# Editing a nanobody against a LysM domain protein

A phenylalanine on one of the target's strands offered its ring to both CDR2 and CDR3 of the starting nanobody. The target was a LysM domain-containing protein from Acidihalobacter aeolianus. Every structure and every effect on binding described here was computed, not measured.

Target sequence: MAHLPPLPQANCTTFYYRVLNGDSLSLIAKHVLRNAKDWRIIYTANKSLIGDNPSDIMVGQVLKVPVAAN

Starting nanobody: QVQLVESGGGLVQAGDSLRLSCAASGRISSIDAVAWFRQAPGKEREFVAAISWDIPLMYYADSVRGRFTISKDNAKNTVNLRMNSLKSEDTAIYYCAAALESDDPLPTGPEDYDYWGQGTQVTVSS

Numbering runs sequentially along each chain, not by an antibody scheme. The phenylalanine was target Phe15, and binder Pro56 through Tyr59 lay along its strand. Binder Tyr60 and Arg65 met target Tyr16, while binder Leu106 reached Phe15 from CDR3.

## D104W

Binder Asp104, in CDR3, had no steady contact with the target. According to the prediction, the D104W mutant bound far better than the starting design, and the edit was kept. Trp104 lay against target Thr13, Phe15 and Val67, and binder Met58 gained contact with target Tyr17. The large ring probably covered nonpolar surface that aspartate had left exposed.

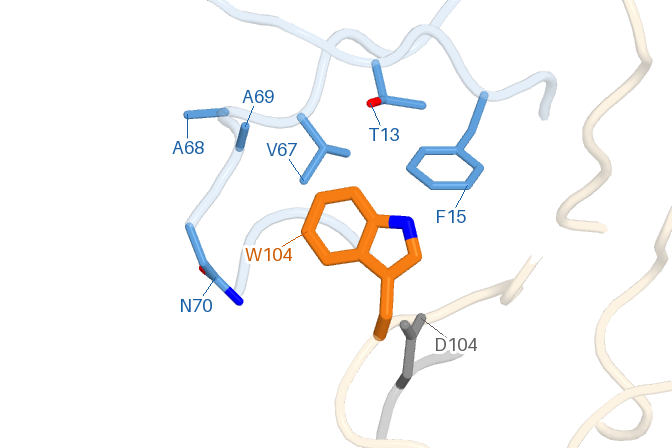
D104W, with the old side chain gray, the new one orange and target residues, including Thr13, Phe15 and Val67, blue. Dashes in these pictures mark polar contacts in a single prediction; the text counts only contacts that most of the models share.

## D112G

Binder Asp112, also in CDR3, made no lasting target contact. Relative to the best design so far, D112G made the nanobody a poorer predicted binder and was dropped. Glycine made no contact either, so the contacts do not explain the loss.

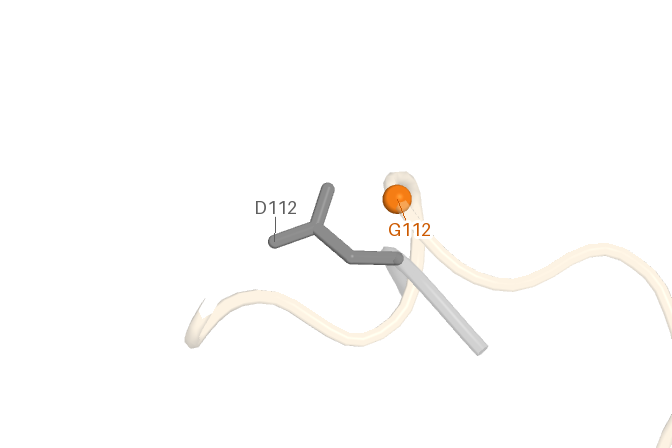
D112G, with no target residue near enough to draw.

## P56N

Binder Pro56, in CDR2, rested against target Tyr17, Arg18 and Leu20 and shared a backbone hydrogen bond with Arg18. The predicted grip of the P56N mutant loosened greatly, so proline stayed. No reliable bound arrangement emerged. Polar asparagine may have been a poor substitute for the nonpolar ring.

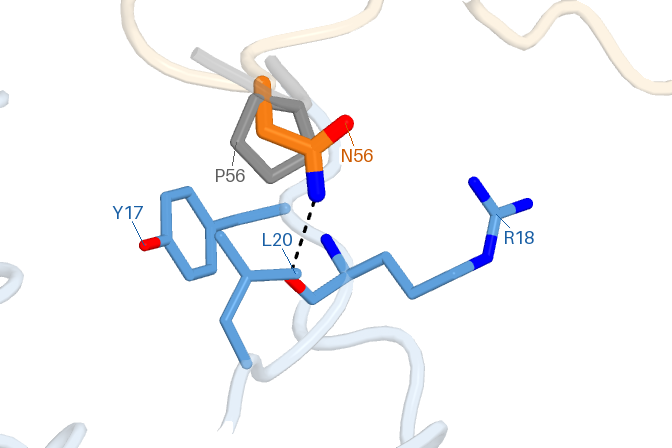
P56N beside target Tyr17, Arg18 and Leu20.

## P56L

P56L put leucine in place of the same proline, beside target Tyr17, Arg18 and Leu20. The mutant was predicted to bind far worse than the best design so far and was set aside. Its placement was uncertain. Nonpolar character alone seemed insufficient, perhaps because proline also restrains the backbone.

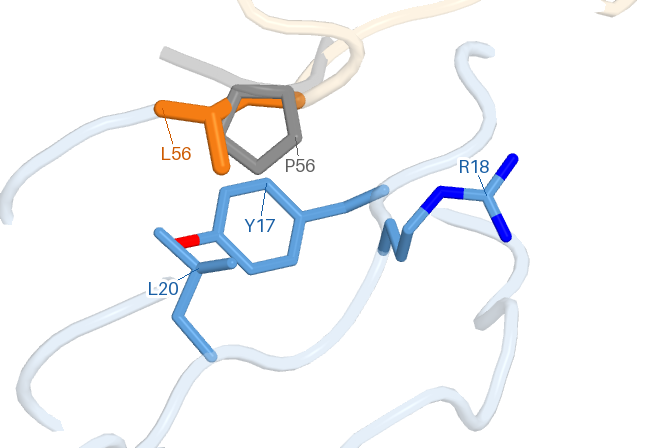
P56L beside target Tyr17, Arg18 and Leu20.

## I55V

Binder Ile55, in CDR2, only grazed target Val32. Relative to the best design so far, I55V made a much poorer predicted binder and was discarded. The mutant could not be placed with confidence. So light a contact does not explain the loss, though isoleucine may have supported the loop's shape.

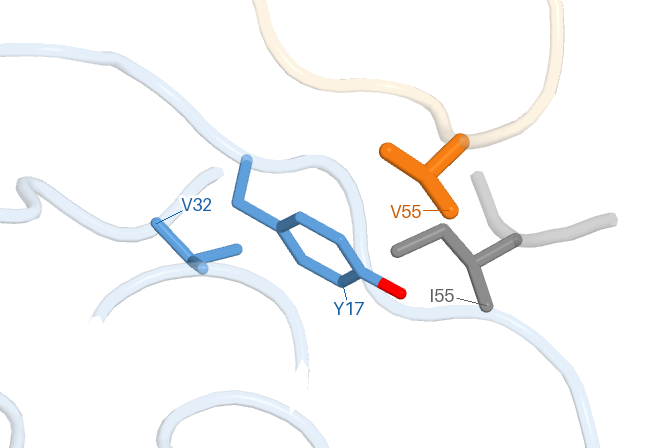
I55V near target Tyr17 and Val32.

## P56D

P56D introduced a negative charge where binder Pro56 had touched target Tyr17, Arg18 and Leu20. The modelled grip loosened sharply, and proline was retained. No dependable complex appeared, despite the positive arginine nearby. All three replacements suggested that proline's compact, rigid ring mattered.

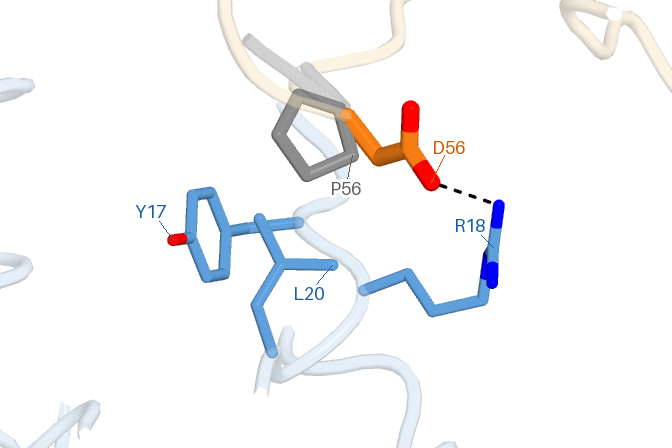
P56D beside target Tyr17, Arg18 and Leu20.

## L57P

Binder Leu57, in CDR2, nestled among target Phe15, Tyr17 and Val32. According to the prediction, the L57P mutant bound far worse than the best design so far, and it was dropped. Its position on the target was unresolved. Proline probably filled less of this nonpolar patch and may have distorted the paired backbone.

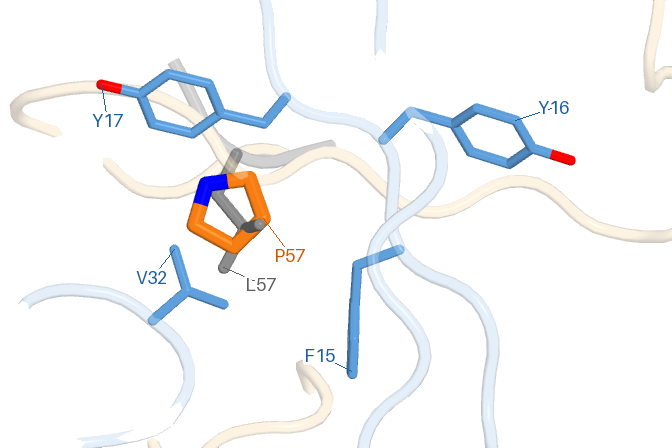
L57P laid onto the earlier design's pose, near target Phe15, Tyr17 and Val32.

## L57W

L57W enlarged the binder side chain that touched target Phe15, Tyr17 and Val32. Against the best design so far, it made a far poorer binder in the calculation, so leucine stayed. No trustworthy pose was found. Tryptophan may have been too bulky for the space.

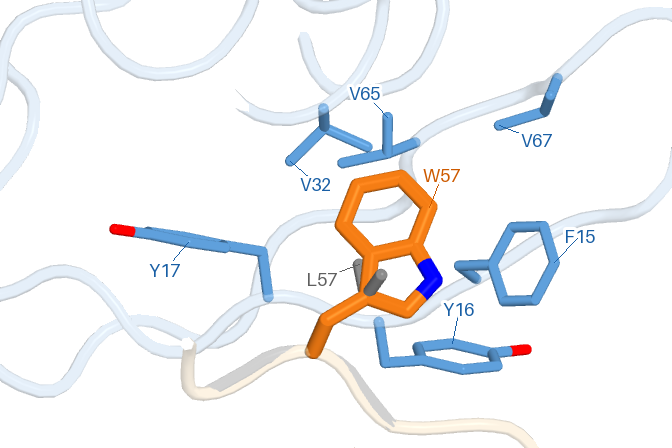
L57W laid onto the earlier design's pose, near target Phe15, Tyr17, Val32 and Val67.

## W104F

Binder Trp104 touched target Thr13, Phe15 and Val67, and W104F made its ring system smaller. The predicted grip loosened, and tryptophan was retained. Phe104 reached only target Phe15, suggesting that the breadth of tryptophan had been useful.

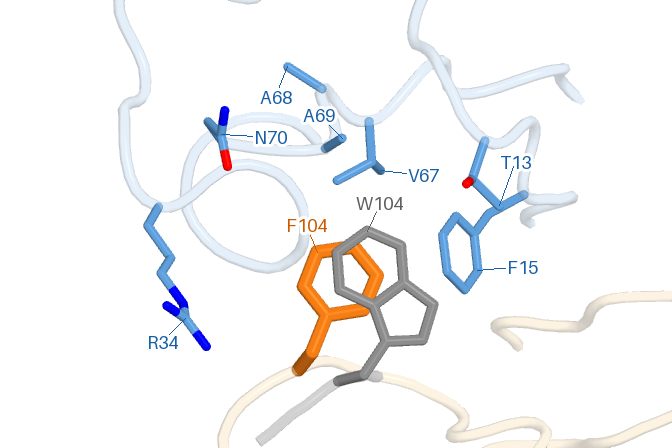
W104F near target Thr13, Phe15, Arg34 and Val67.

## L57F

L57F placed a single aromatic ring where binder Leu57 met target Phe15, Tyr17 and Val32. The mutant was computed to bind far worse than the best design so far and was not kept. Its binding mode remained uncertain. A flat ring apparently could not stand in for leucine's branched shape.

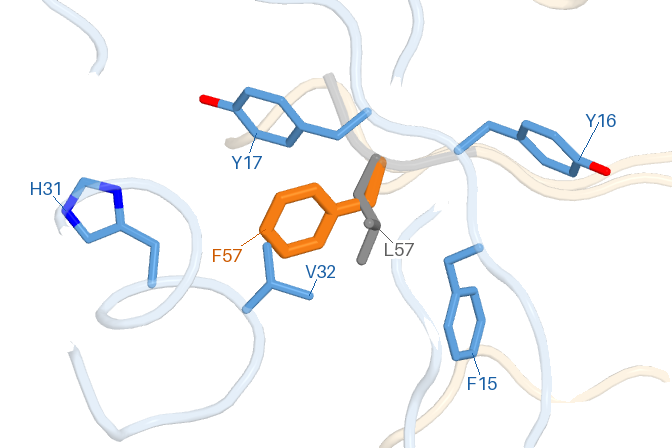
L57F laid onto the earlier design's pose, near target Phe15, Tyr17 and Val32.

## Y59L

Binder Tyr59, in CDR2, lay across target Thr13, Thr14 and Phe15. Relative to the best design so far, Y59L made a better predicted binder, and it was carried forward with D104W.

Leu59 touched only target Phe15. Binder Trp104 left Phe15, settled against target Val32 and formed a hydrogen bond to its backbone, while binder Met58 lost contact with target Tyr17. The smaller side chain may have allowed Trp104 a more favorable seat. An edit can thus matter beyond its own contacts.

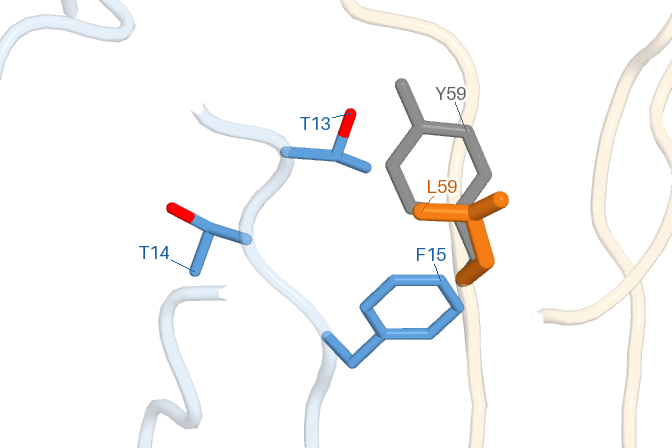
Y59L beside target Thr13, Thr14 and Phe15.

## W104H

Binder Trp104 now touched target Val32, Arg34 and Val67, with its hydrogen bond to the Val32 backbone. With W104H, the computed grip loosened greatly, and the edit was dropped. The pose shifted, and His104 held no steady target contact. Histidine can also donate a hydrogen bond, but it probably lacked the reach and nonpolar area of tryptophan.

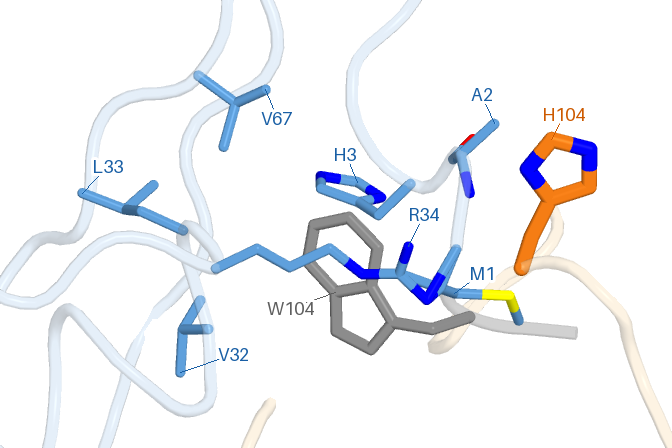
W104H with target residues including Val32, Arg34 and Val67.

## L57Y

L57Y replaced the binder leucine among target Phe15, Tyr17 and Val32 with tyrosine. According to the prediction, this mutant bound far worse than the best design so far, so leucine remained. No convincing complex emerged. With all three aromatic replacements faring alike, limited room was a plausible cause.

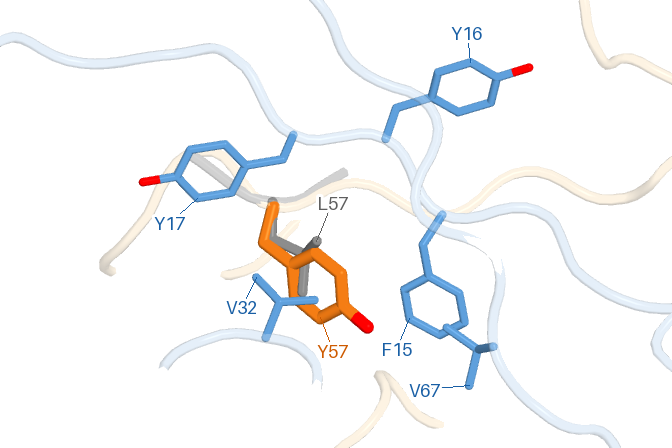
L57Y near target Phe15, Tyr17 and Val32.

## L59W

Binder Leu59 contacted only target Phe15. Relative to the best design so far, L59W made a much poorer predicted binder and was discarded. Trp59 touched target Cys12 and Phe15 in a shifted pose. Binder Met58 regained target Tyr17, but binder Trp104 lost its hydrogen bond to target Val32. Bulk here probably disturbed the arrangement that leucine had allowed.

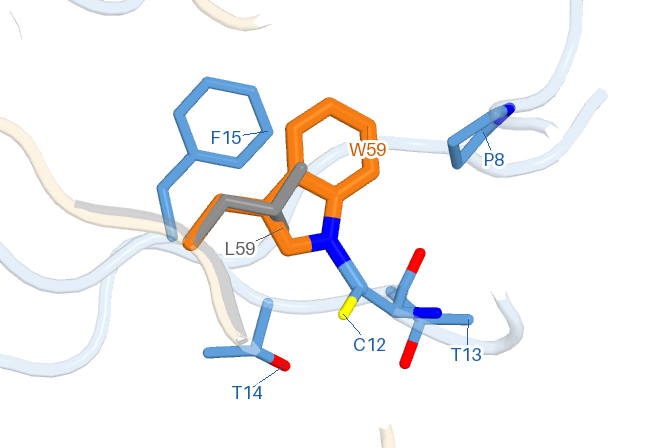
L59W with the old binder laid onto the new pose, near target Cys12, Thr13, Thr14 and Phe15.

## M58Q

Binder Met58, in CDR2, leaned on target Tyr16, and their backbones shared a hydrogen bond. The predicted grip of the M58Q mutant loosened sharply, and the edit was not kept. The nanobody had no reliable placement. Glutamine is about as long as methionine, so its polarity was the likelier problem.

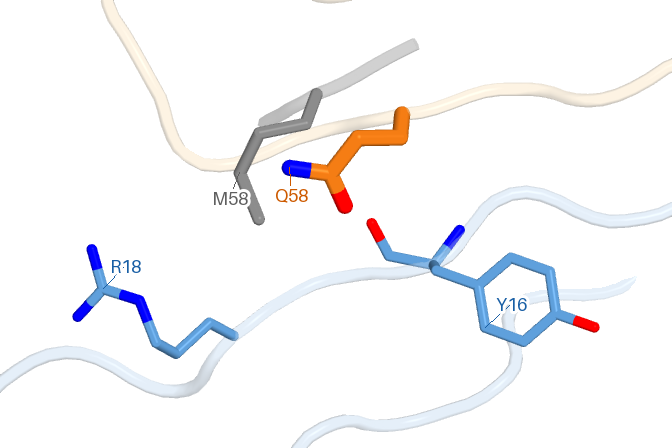
M58Q beside target Tyr16 and Arg18.

## M58W

M58W put tryptophan where binder Met58 touched and hydrogen-bonded to target Tyr16. The mutant was predicted to bind better than the best design so far, and the edit was kept. Trp58 preserved the backbone bond and spread over target Tyr16, Tyr17, Arg18 and Val62. This wider coverage probably outweighed the packing lost between binder Ile55 and target Tyr17, and between binder Arg65 and target Tyr16.

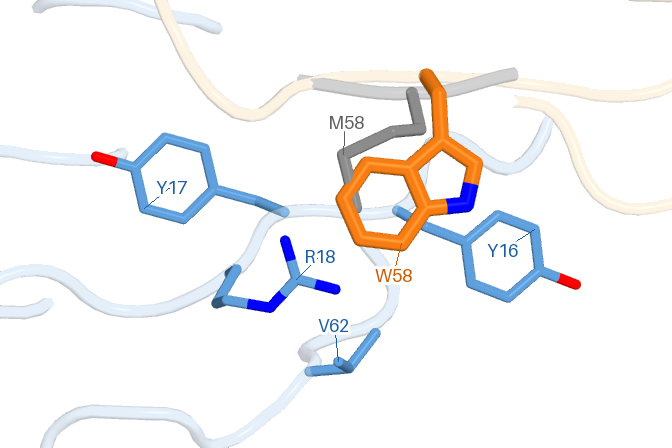
M58W beside target Tyr16, Tyr17, Arg18 and Val62.

## M58W+Y59L+D104W

The best design overall carried M58W+Y59L+D104W and was predicted to bind far better than the start, with a confidently modelled interface.

Final nanobody: QVQLVESGGGLVQAGDSLRLSCAASGRISSIDAVAWFRQAPGKEREFVAAISWDIPLWLYADSVRGRFTISKDNAKNTVNLRMNSLKSEDTAIYYCAAALESDWPLPTGPEDYDYWGQGTQVTVSS

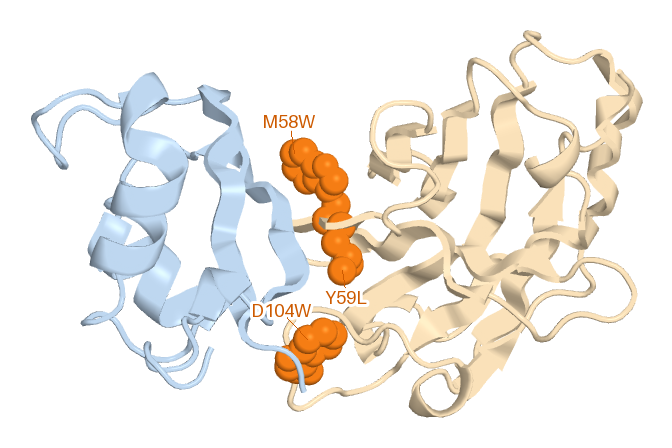
The whole final complex, with the target pale blue, the binder pale orange and the side chains of M58W+Y59L+D104W as orange spheres.

## What the target wanted from a binder

The predictions favored a CDR2 paired with the target's strand through backbone hydrogen bonds to Tyr16 and Arg18. On the binder, that meant rigid proline at 56, branched leucine at 57, broad tryptophan at 58 and leucine rather than an aromatic ring at 59. Binder Tyr60 and Arg65 supported the contact with target Tyr16, while binder Pro105 and Leu106 covered target Phe15.

Tryptophan was also favored at binder position 104, over aspartate, phenylalanine and histidine. Its partners varied, however, and it was not among the final model's steady contacts, so its exact role remained uncertain.

The predictions argued against replacing binder Pro56, putting proline or aromatic rings at 57, glutamine at 58 or tryptophan at 59, and trimming Ile55 or Asp112. Added bulk was favored only where the target appeared to have open surface to receive it.